# A helical minibinder for the immunity protein CdiI

A surface that mixes carboxylates with exposed nonpolar groups poses a double problem. A binder must cover the nonpolar parts while compensating each charged group for any water it displaces. Such a site lies on the ribonuclease toxin immunity protein CdiI from Bacillaceae, spread across helix, strand and loop.

Target sequence: MDFKKLNERSNDYIIDLYFEYIGKINFLTALEEFSHGSGFGILDAGCEFAQNFKNWEDGYFGDNGVQILFSPPLVEQDESFVINADDFFRGIERAITRFGFNHLQCEEHLKHIREKVK

Starting binder, 92 residues: MSDRQRIRSVARAIREYLHEKGLYNREFDRIFFIIRRKIFFLGYGGENIRVEAVDELLELAREIRRKVRDDEKLVRLADELISILREMRRRA

Co-folded model of the target and the binder:
Amino acid sequence: MDFKKLNERSNDYIIDLYFEYIGKINFLTALEEFSHGSGFGILDAGCEFAQNFKNWEDGYFGDNGVQILFSPPLVEQDESFVINADDFFRGIERAITRFGFNHLQCEEHLKHIREKVK
Amino acid sequence: MSDRQRIRSVARAIREYLHEKGLYNREFDRIFFIIRRKIFFLGYGGENIRVEAVDELLELAREIRRKVRDDEKLVRLADELISILREMRRRA
Repeated sequence: MDFKKLNERSNDYIIDLYFEYIGKINFLTALEEFSHGSGFGILDAGCEFAQNFKNWEDGYFGDNGVQILFSPPLVEQDESFVINADDFFRGIERAITRFGFNHLQCEEHLKHIREKVK
Repeated sequence: MSDRQRIRSVARAIREYLHEKGLYNREFDRIFFIIRRKIFFLGYGGENIRVEAVDELLELAREIRRKVRDDEKLVRLADELISILREMRRRA
């Protein structure tokens, strides 16, 4: 995994890096949290959904999307990336394939995630 | 509902009520930002709860309770948050 020059990387790279960091062992747990409208994080990487913030909260980043967060020592300083819901969802599908899960195995989670992530 | 979802739900209720009453400020915002991040460190499953993260969350919940001690509804919500965390601590 390469956490260098993240501001020069595509959104897909950032999303794939997030899922590589949380890993296969945490992937299904993350999907469960997503299906309930919650982000998921472990140690130095995480994500938050726009719907989890009110516009008066300091963490607010807009009405839509997913904010991916990386923290030291994984990166030299806190970095965040606002990702649209469609890109994030496609990233989940790539991670299902990469980790060797069957799409049908995750189908119920995916349906709920589509409803929760806008 | 998982313990994390219960914590998020009560924390949200506290934030929303503080905002409604005009009491939400940068100090509360910092506390809740830390709480949001600390939930990531709790682990998953009853046997994987990290005691240090629960203890840090308890300290933050008690700080909230002290700051809102004059509001009966906010005290009840803070006590609910503390109760969830104490139950998690006992199981850890």

All structures and binding effects here are computed, not measured, and may be mistaken. Each design is compared with the parent sequence, the best one found up to that point. Substitutions are always in the binder, and target residues are identified as such.

## 1. Position 36

Arg36→Gln lowers predicted affinity, and the parent sequence stays. From the second helix, Arg36 lies against target Glu48 and Phe53 and forms a salt bridge with target Glu57. Glutamine is shorter and neutral, so it cannot supply that ion pair. The variant has no reliable modelled placement, but this single substitution suggests that the arginine's charge or reach helps to seat the binder.

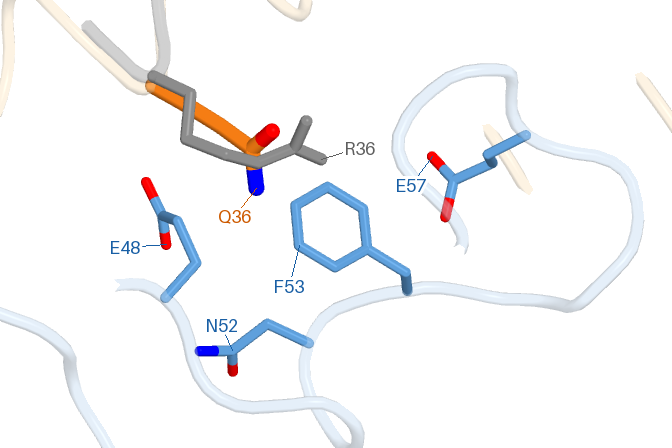
Arg36→Gln beside target Glu48, Asn52, Phe53 and Glu57, with the old side chain gray, the new one orange and target residues blue. Dashes in these pictures mark polar contacts in a single prediction; the text follows the consensus of the predictions, so the two can differ.

## 2. Positions 5 and 26

Gln5→Arg/Arg26→Lys brings a large predicted gain and becomes the parent sequence. On the first helix, Gln5 rests against target His36. Arginine keeps that contact and adds packing and a salt bridge with target Glu33. Elsewhere, Arg36 and binder Phe40 gain hydrogen bonds to the target backbone. Neither residue at position 26 makes a lasting contact here, so Arg5 is the likelier cause, although it is not tested alone.

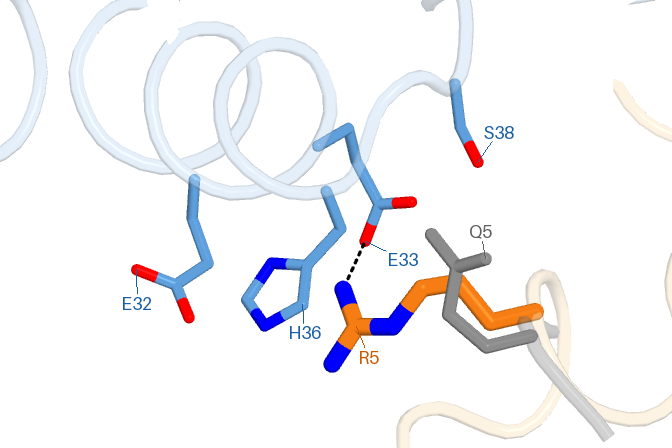
Gln5→Arg with target Glu32, Glu33, His36 and Ser38.

## 3. Positions 5, 19 and 40

Arg5→Lys/His19→Arg/Phe40→Trp is predicted to destabilize the complex greatly and is dropped. Lys5 remains positive but loses the salt bridge to target Glu33, hinting that guanidinium reach and geometry matter. Arg19 meets target Trp56, as histidine does. Trp40 extends its packing to target Ile42 and Ala45, yet Asp29 and Arg36 lose their hydrogen bonds to the target backbone. The larger ring may shift the binder, but its effect cannot be separated from the others.

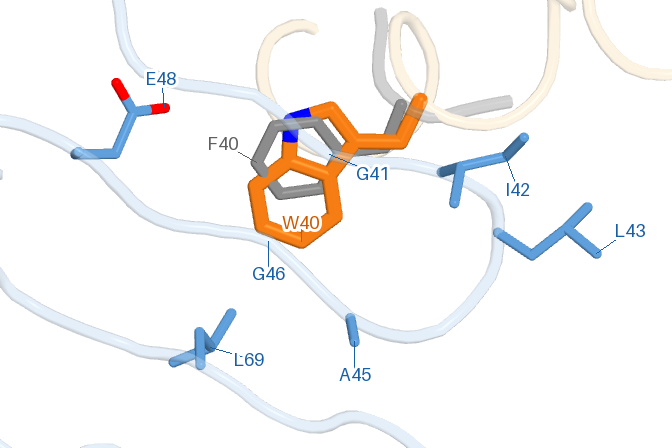
Phe40→Trp among target Gly41, Ile42, Leu43, Ala45, Gly46 and Leu69.

## 4. Positions 12, 24 and 44

With Arg12→Leu/Tyr24→Ser/Tyr44→Ser, predicted affinity is much lower, so the parent sequence stands. Leu12 removes a positive charge near target Lys54 but gives up hydrogen bonds to the backbone of target Gln51 and Asn52. In the binder's loops, Ser24 loses the tyrosine's contact with target Trp56, and Ser44 loses packing against target Thr29. Removing both rings plausibly costs more than relieving the repulsion returns.

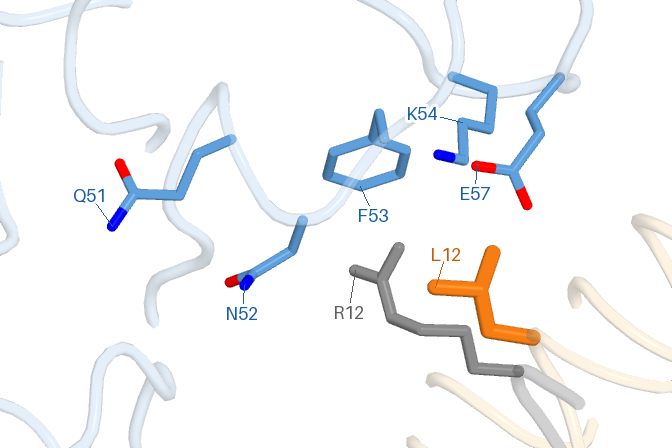
Arg12→Leu near target Gln51, Asn52, Phe53 and Lys54.

## 5. Positions 4, 29, 40 and 44

Arg4→His/Asp29→Glu/Phe40→His/Tyr44→Thr gives a large predicted loss and is set aside. Binder Phe40 covers target Gly41, Gly46 and Leu69, whereas the smaller, more polar histidine covers only the first of these. Glu29 loses the hydrogen bond to the backbone of target Asp58 while staying near its negative charge. Either change could contribute. Thr44 finds target Phe40, and position 4 has little contact to lose.

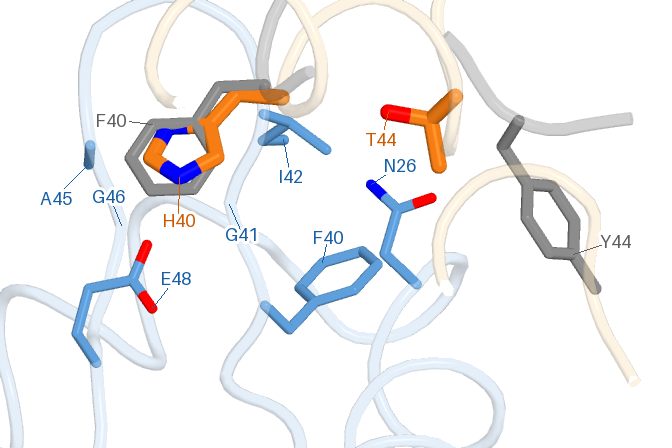
Phe40→His/Tyr44→Thr with target Asn26, Phe40, Gly41, Ile42 and Gly46.

## 6. Position 12

Arg12→Glu raises predicted affinity and is carried forward. Arginine at this first-helix position donates hydrogen bonds to the backbone of target Gln51 and Asn52, but holds a positive charge beside target Lys54. Glutamate gives up those bonds and forms a salt bridge with the lysine. Turning repulsion into attraction appears to be worth more than the lost hydrogen bonds.

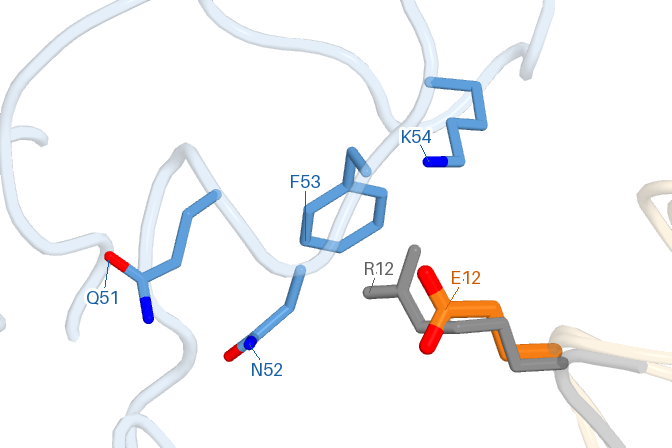
Arg12→Glu beside target Gln51, Asn52, Phe53 and Lys54.

## 7. Positions 15 and 36

Arg15→Ile/Arg36→Ala is predicted to be very harmful and is not kept. In the parent sequence both arginines pair with target Glu57. Arg15 also lies against target Trp56, while Arg36 engages target Glu48, Asn52 and Phe53. Hydrocarbon side chains cannot replace the polar interactions, and no dependable bound structure emerges. The result agrees with design 1 without isolating the role of Arg15.

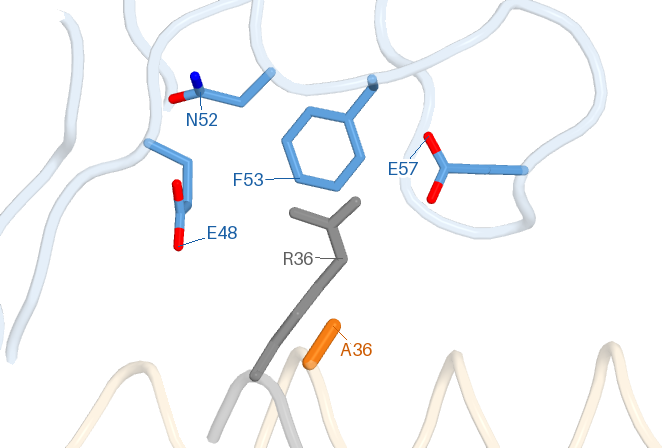
Arg36→Ala with target Glu48, Asn52, Phe53 and Glu57.

## 8. Positions 2, 8, 41 and 44

Ser2→Asn/Arg8→Tyr/Phe41→Arg/Tyr44→Arg sharply lowers predicted affinity and is discarded. The variant's placement is uncertain, so only the old contacts offer clues. Ser2 hydrogen-bonds to target Glu33, and Arg8 forms a salt bridge with it that tyrosine cannot make. Phe41 lies on target Leu43, a nonpolar partner probably ill suited to a charged replacement. Tyr44 only grazes the target.

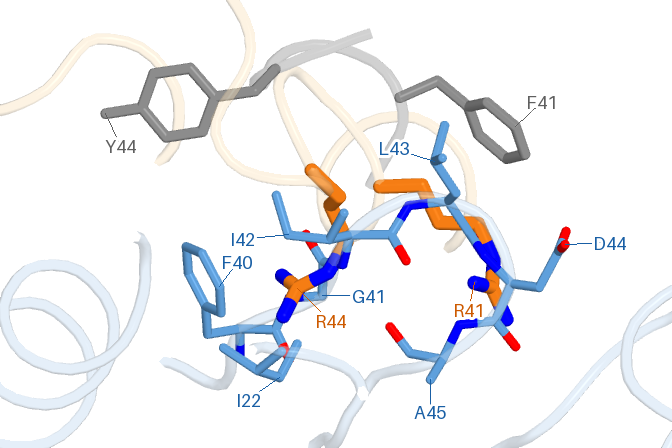
Tyr44→Arg/Phe41→Arg, overlaid on the earlier design's pose, near target Phe40, Ile42, Leu43 and Asp44.

## 9. Positions 5, 24 and 26

For Arg5→Glu/Tyr24→Phe/Lys26→Pro, the predicted loss is large, and the parent sequence is retained. The complex cannot be modelled with confidence, but Glu5 would face target Glu33 with a like charge. Lys26, which by now pairs with target Asp58, gives way to a residue that lacks charge and may distort the second helix. Phe24 seems the mildest change, since it keeps a ring for target Trp56.

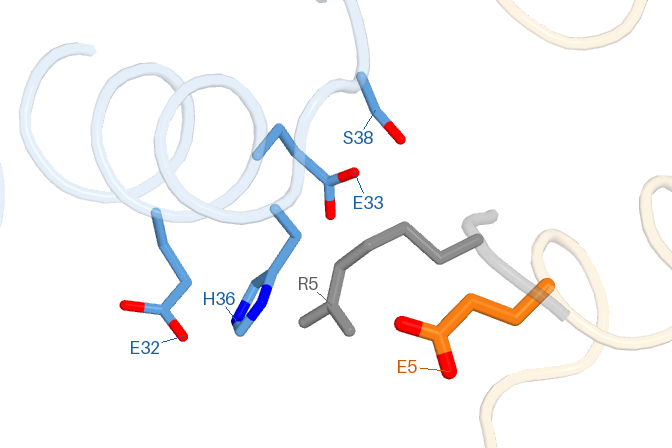
Arg5→Glu near target Glu32, Glu33, His36 and Ser38.

## 10. Positions 15 and 37

Arg15→Trp/Arg37→His is predicted to destabilize the complex severely and goes no further. In the parent sequence, Arg15 pairs with target Glu57, while Arg37 hydrogen-bonds to target Ser71 and pairs with target Asp78. Tryptophan is neutral, and histidine is short and mostly uncharged, so both ion pairs are probably lost. No trustworthy arrangement of the variant is available to confirm this.

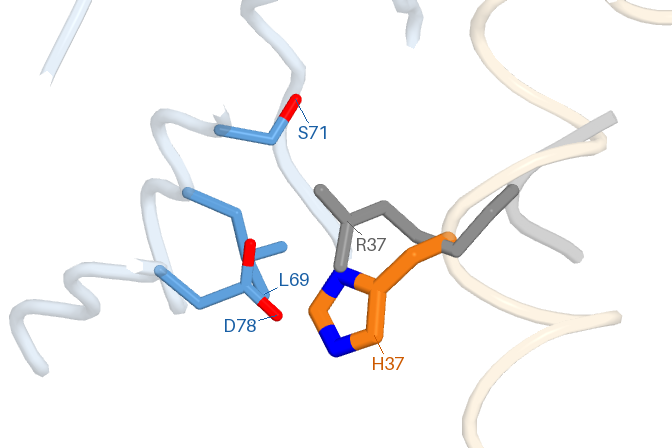
Arg37→His with target Leu69, Ser71 and Asp78.

## 11. Positions 8, 29 and 41

Arg8→Glu/Asp29→Asn/Phe41→Leu has much lower predicted affinity and is rejected. Two changes look gentle: Leu41 still meets target Leu43, and Asn29 keeps the hydrogen bond to the backbone of target Asp58 while removing a like charge. Glu8, however, loses the salt bridge to target Glu33 and the hydrogen bond to the backbone of target Gly39. Charge reversal near an acidic patch is the most plausible cause.

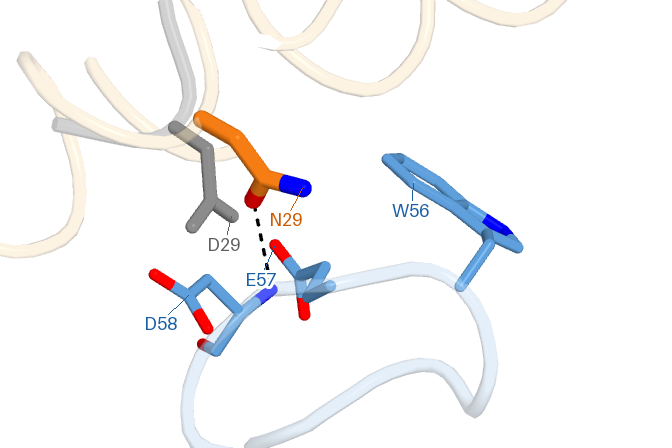
Asp29→Asn beside target Trp56, Glu57 and Asp58.

## 12. Positions 4, 30, 40 and 41

Arg4→Ser/Arg30→Asp/Phe40→Tyr/Phe41→Tyr is predicted to be helpful, and all four substitutions enter the parent sequence. Tyr40 stays over target Gly41 and Gly46, where the absence of side chains lets a flat ring approach closely. It keeps the main-chain hydrogen bond with target Leu43 and adds a hydrogen bond to target Glu48, which Arg8 now also reaches. Tyr41 preserves the packing against target Leu43, and positions 4 and 30 make no persistent contact. The Tyr40 hydroxyl is an attractive explanation, though an unproven one.

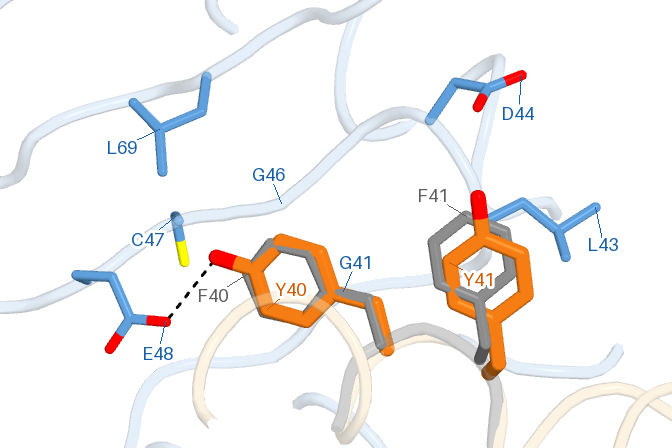
Phe40→Tyr/Phe41→Tyr among target Gly41, Leu43, Asp44, Gly46 and Glu48.

## 13. Positions 4, 16, 29 and 37

Ser4→Val/Glu16→Lys/Asp29→Phe/Arg37→Gln produces a steep predicted loss and is not adopted. With no well-defined complex, the reasons must be inferred. Glu16 pairs with target Lys54, which a lysine would repel, reversing the logic of design 6. Phe29 has no side-chain group to bond to the backbone of target Asp58, and Gln37 may fall short of target Ser71. Ser4 has no stable contact to lose.

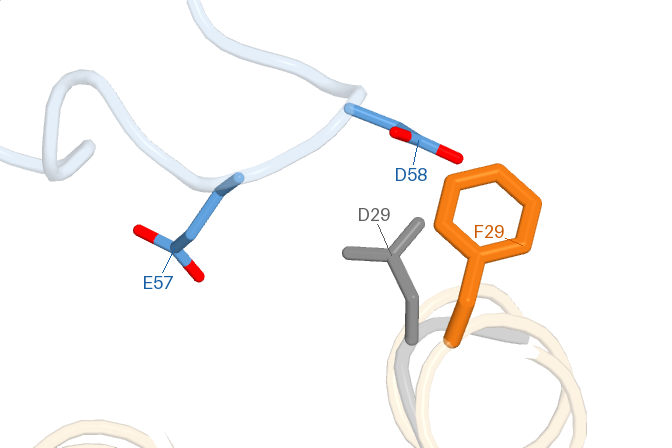
Asp29→Phe, overlaid on the earlier design's pose, beside target Glu57 and Asp58.

## 14. Positions 2, 5 and 37

Ser2→Pro/Arg5→Gln/Arg37→Met is predicted to be strongly harmful, leaving the parent sequence unchanged. Pro2 trades a hydrogen bond with target Glu33 for contact with target His36. Gln5 hydrogen-bonds to target Glu33 and Ser38 but forms no salt bridge, and Met37 loses the bond to target Ser71. Arg8 switches from target Glu48 to Glu33, which Ser4 also reaches, but these adjustments apparently fail to compensate.

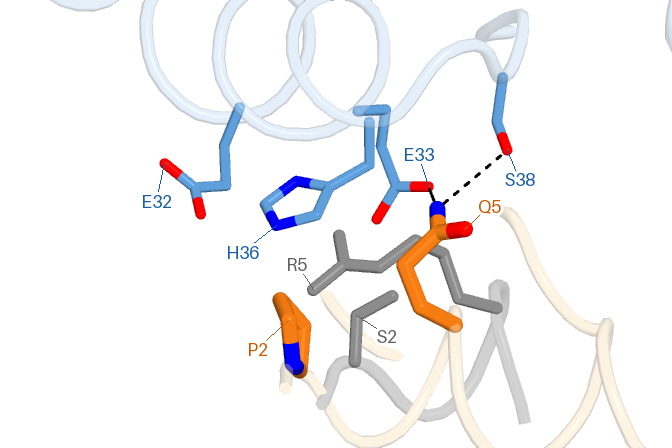
Arg5→Gln/Ser2→Pro with target Glu32, Glu33, His36 and Ser38.

## 15. Positions 4, 8, 40 and 41

With Ser4→Arg/Arg8→Tyr/Tyr40→Trp/Tyr41→Lys, predicted affinity is far lower, and the design is dropped. Its bound geometry is unresolved. The substitutions remove both the Arg8 charge and the Tyr40 hydroxyl that serve target Glu48, and would put a charge beside target Leu43. Tyr8, Trp40 and a cation at position 41 all appear in earlier predicted losses, though never alone.

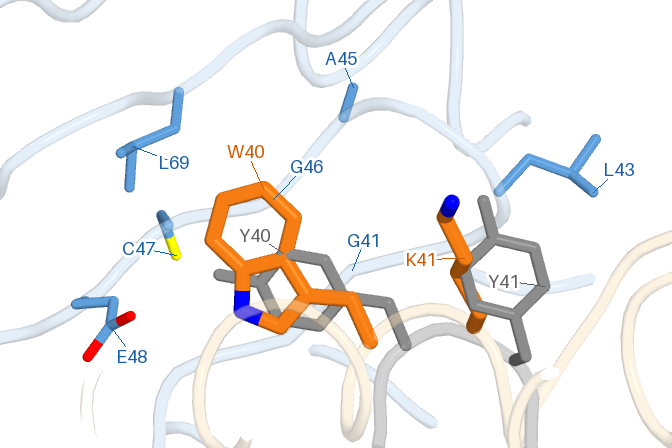
Tyr40→Trp/Tyr41→Lys near target Gly41, Leu43, Gly46, Glu48 and Leu69.

## 16. Positions 24, 46 and 47

Tyr24→Trp/Gly46→Asp/Glu47→Arg is predicted to stabilize the complex and becomes the parent sequence. Trp24 lies against target Trp56 as tyrosine does, and its broader ring may cover more surface. Positions 46 and 47 have no regular target partner before or after, but could influence the neighboring loop. Tyr40 regains contact with target Phe40 and Tyr41 adds a hydrogen bond to target Asp44, although Asp30 now approaches the like charge of target Asp58. No single substitution can be credited.

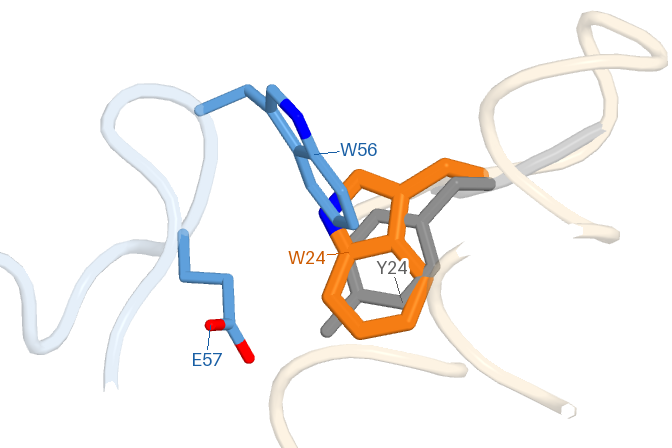
Tyr24→Trp beside target Trp56 and Glu57.

## 17. Positions 26 and 37

Lys26→Leu/Arg37→Trp gives a predicted loss and is not retained. Leu26 forfeits the salt bridge to target Asp58. Trp37 settles against target Asp44, Leu69 and Ser71, but loses arginine's hydrogen bond to that serine and its ion pair with target Asp78. The new packing seems not to repay the lost polar interactions.

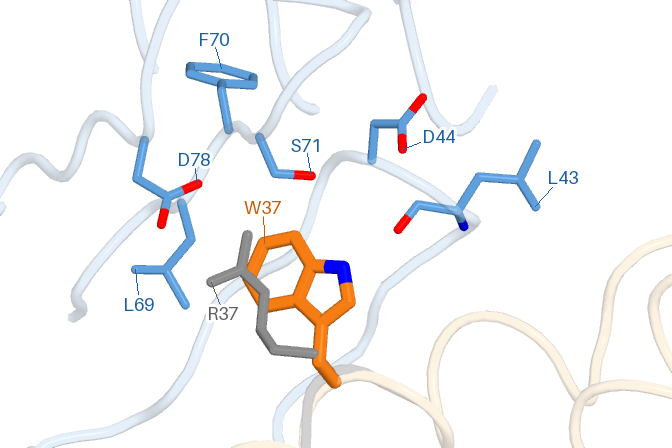
Arg37→Trp among target Asp44, Leu69, Ser71 and Asp78.

## What the site asks of a binder

Design 16 is the best overall, with a confidently modelled interface and much higher predicted affinity than the start. It carries Arg4→Ser/Gln5→Arg/Arg12→Glu/Tyr24→Trp/Arg26→Lys/Arg30→Asp/Phe40→Tyr/Phe41→Tyr/Gly46→Asp/Glu47→Arg.

Final sequence: MSDSRRIRSVAEAIREYLHEKGLWNKEFDDIFFIIRRKIYYLGYGDRNIRVEAVDELLELAREIRRKVRDDEKLVRLADELISILREMRRRA

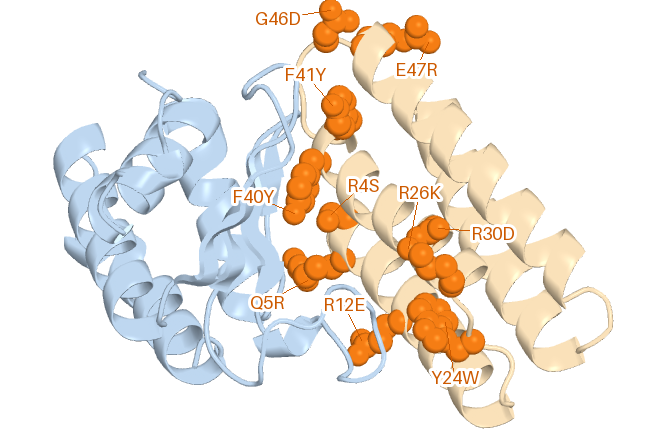
The final complex, with the target pale blue, the binder pale orange and side chains that differ from the start as orange spheres.

The predictions favor charges matched to their local partners. Binder arginines at positions 5, 8, 15, 36 and 37 meet target Glu33, Glu48, Glu57 and Asp78, and Lys26 meets target Asp58. Target Lys54 calls for the opposite sign, supplied by Glu12 and Glu16. The evidence is most direct at positions 12 and 36, the only ones changed singly.

They also favor aromatic rings on the less polar patches: Trp24 against target Trp56, Tyr41 against target Leu43, and Tyr40 over the target's strand glycines, within hydrogen-bonding reach of target Glu48.

The changes to avoid, judged mostly from combined substitutions, are neutralizing or reversing paired charges, replacing the loop aromatics with small residues, placing a cation at position 41, and using histidine or tryptophan at position 40. In these predictions, added packing is favored only when the surrounding salt bridges and hydrogen bonds survive.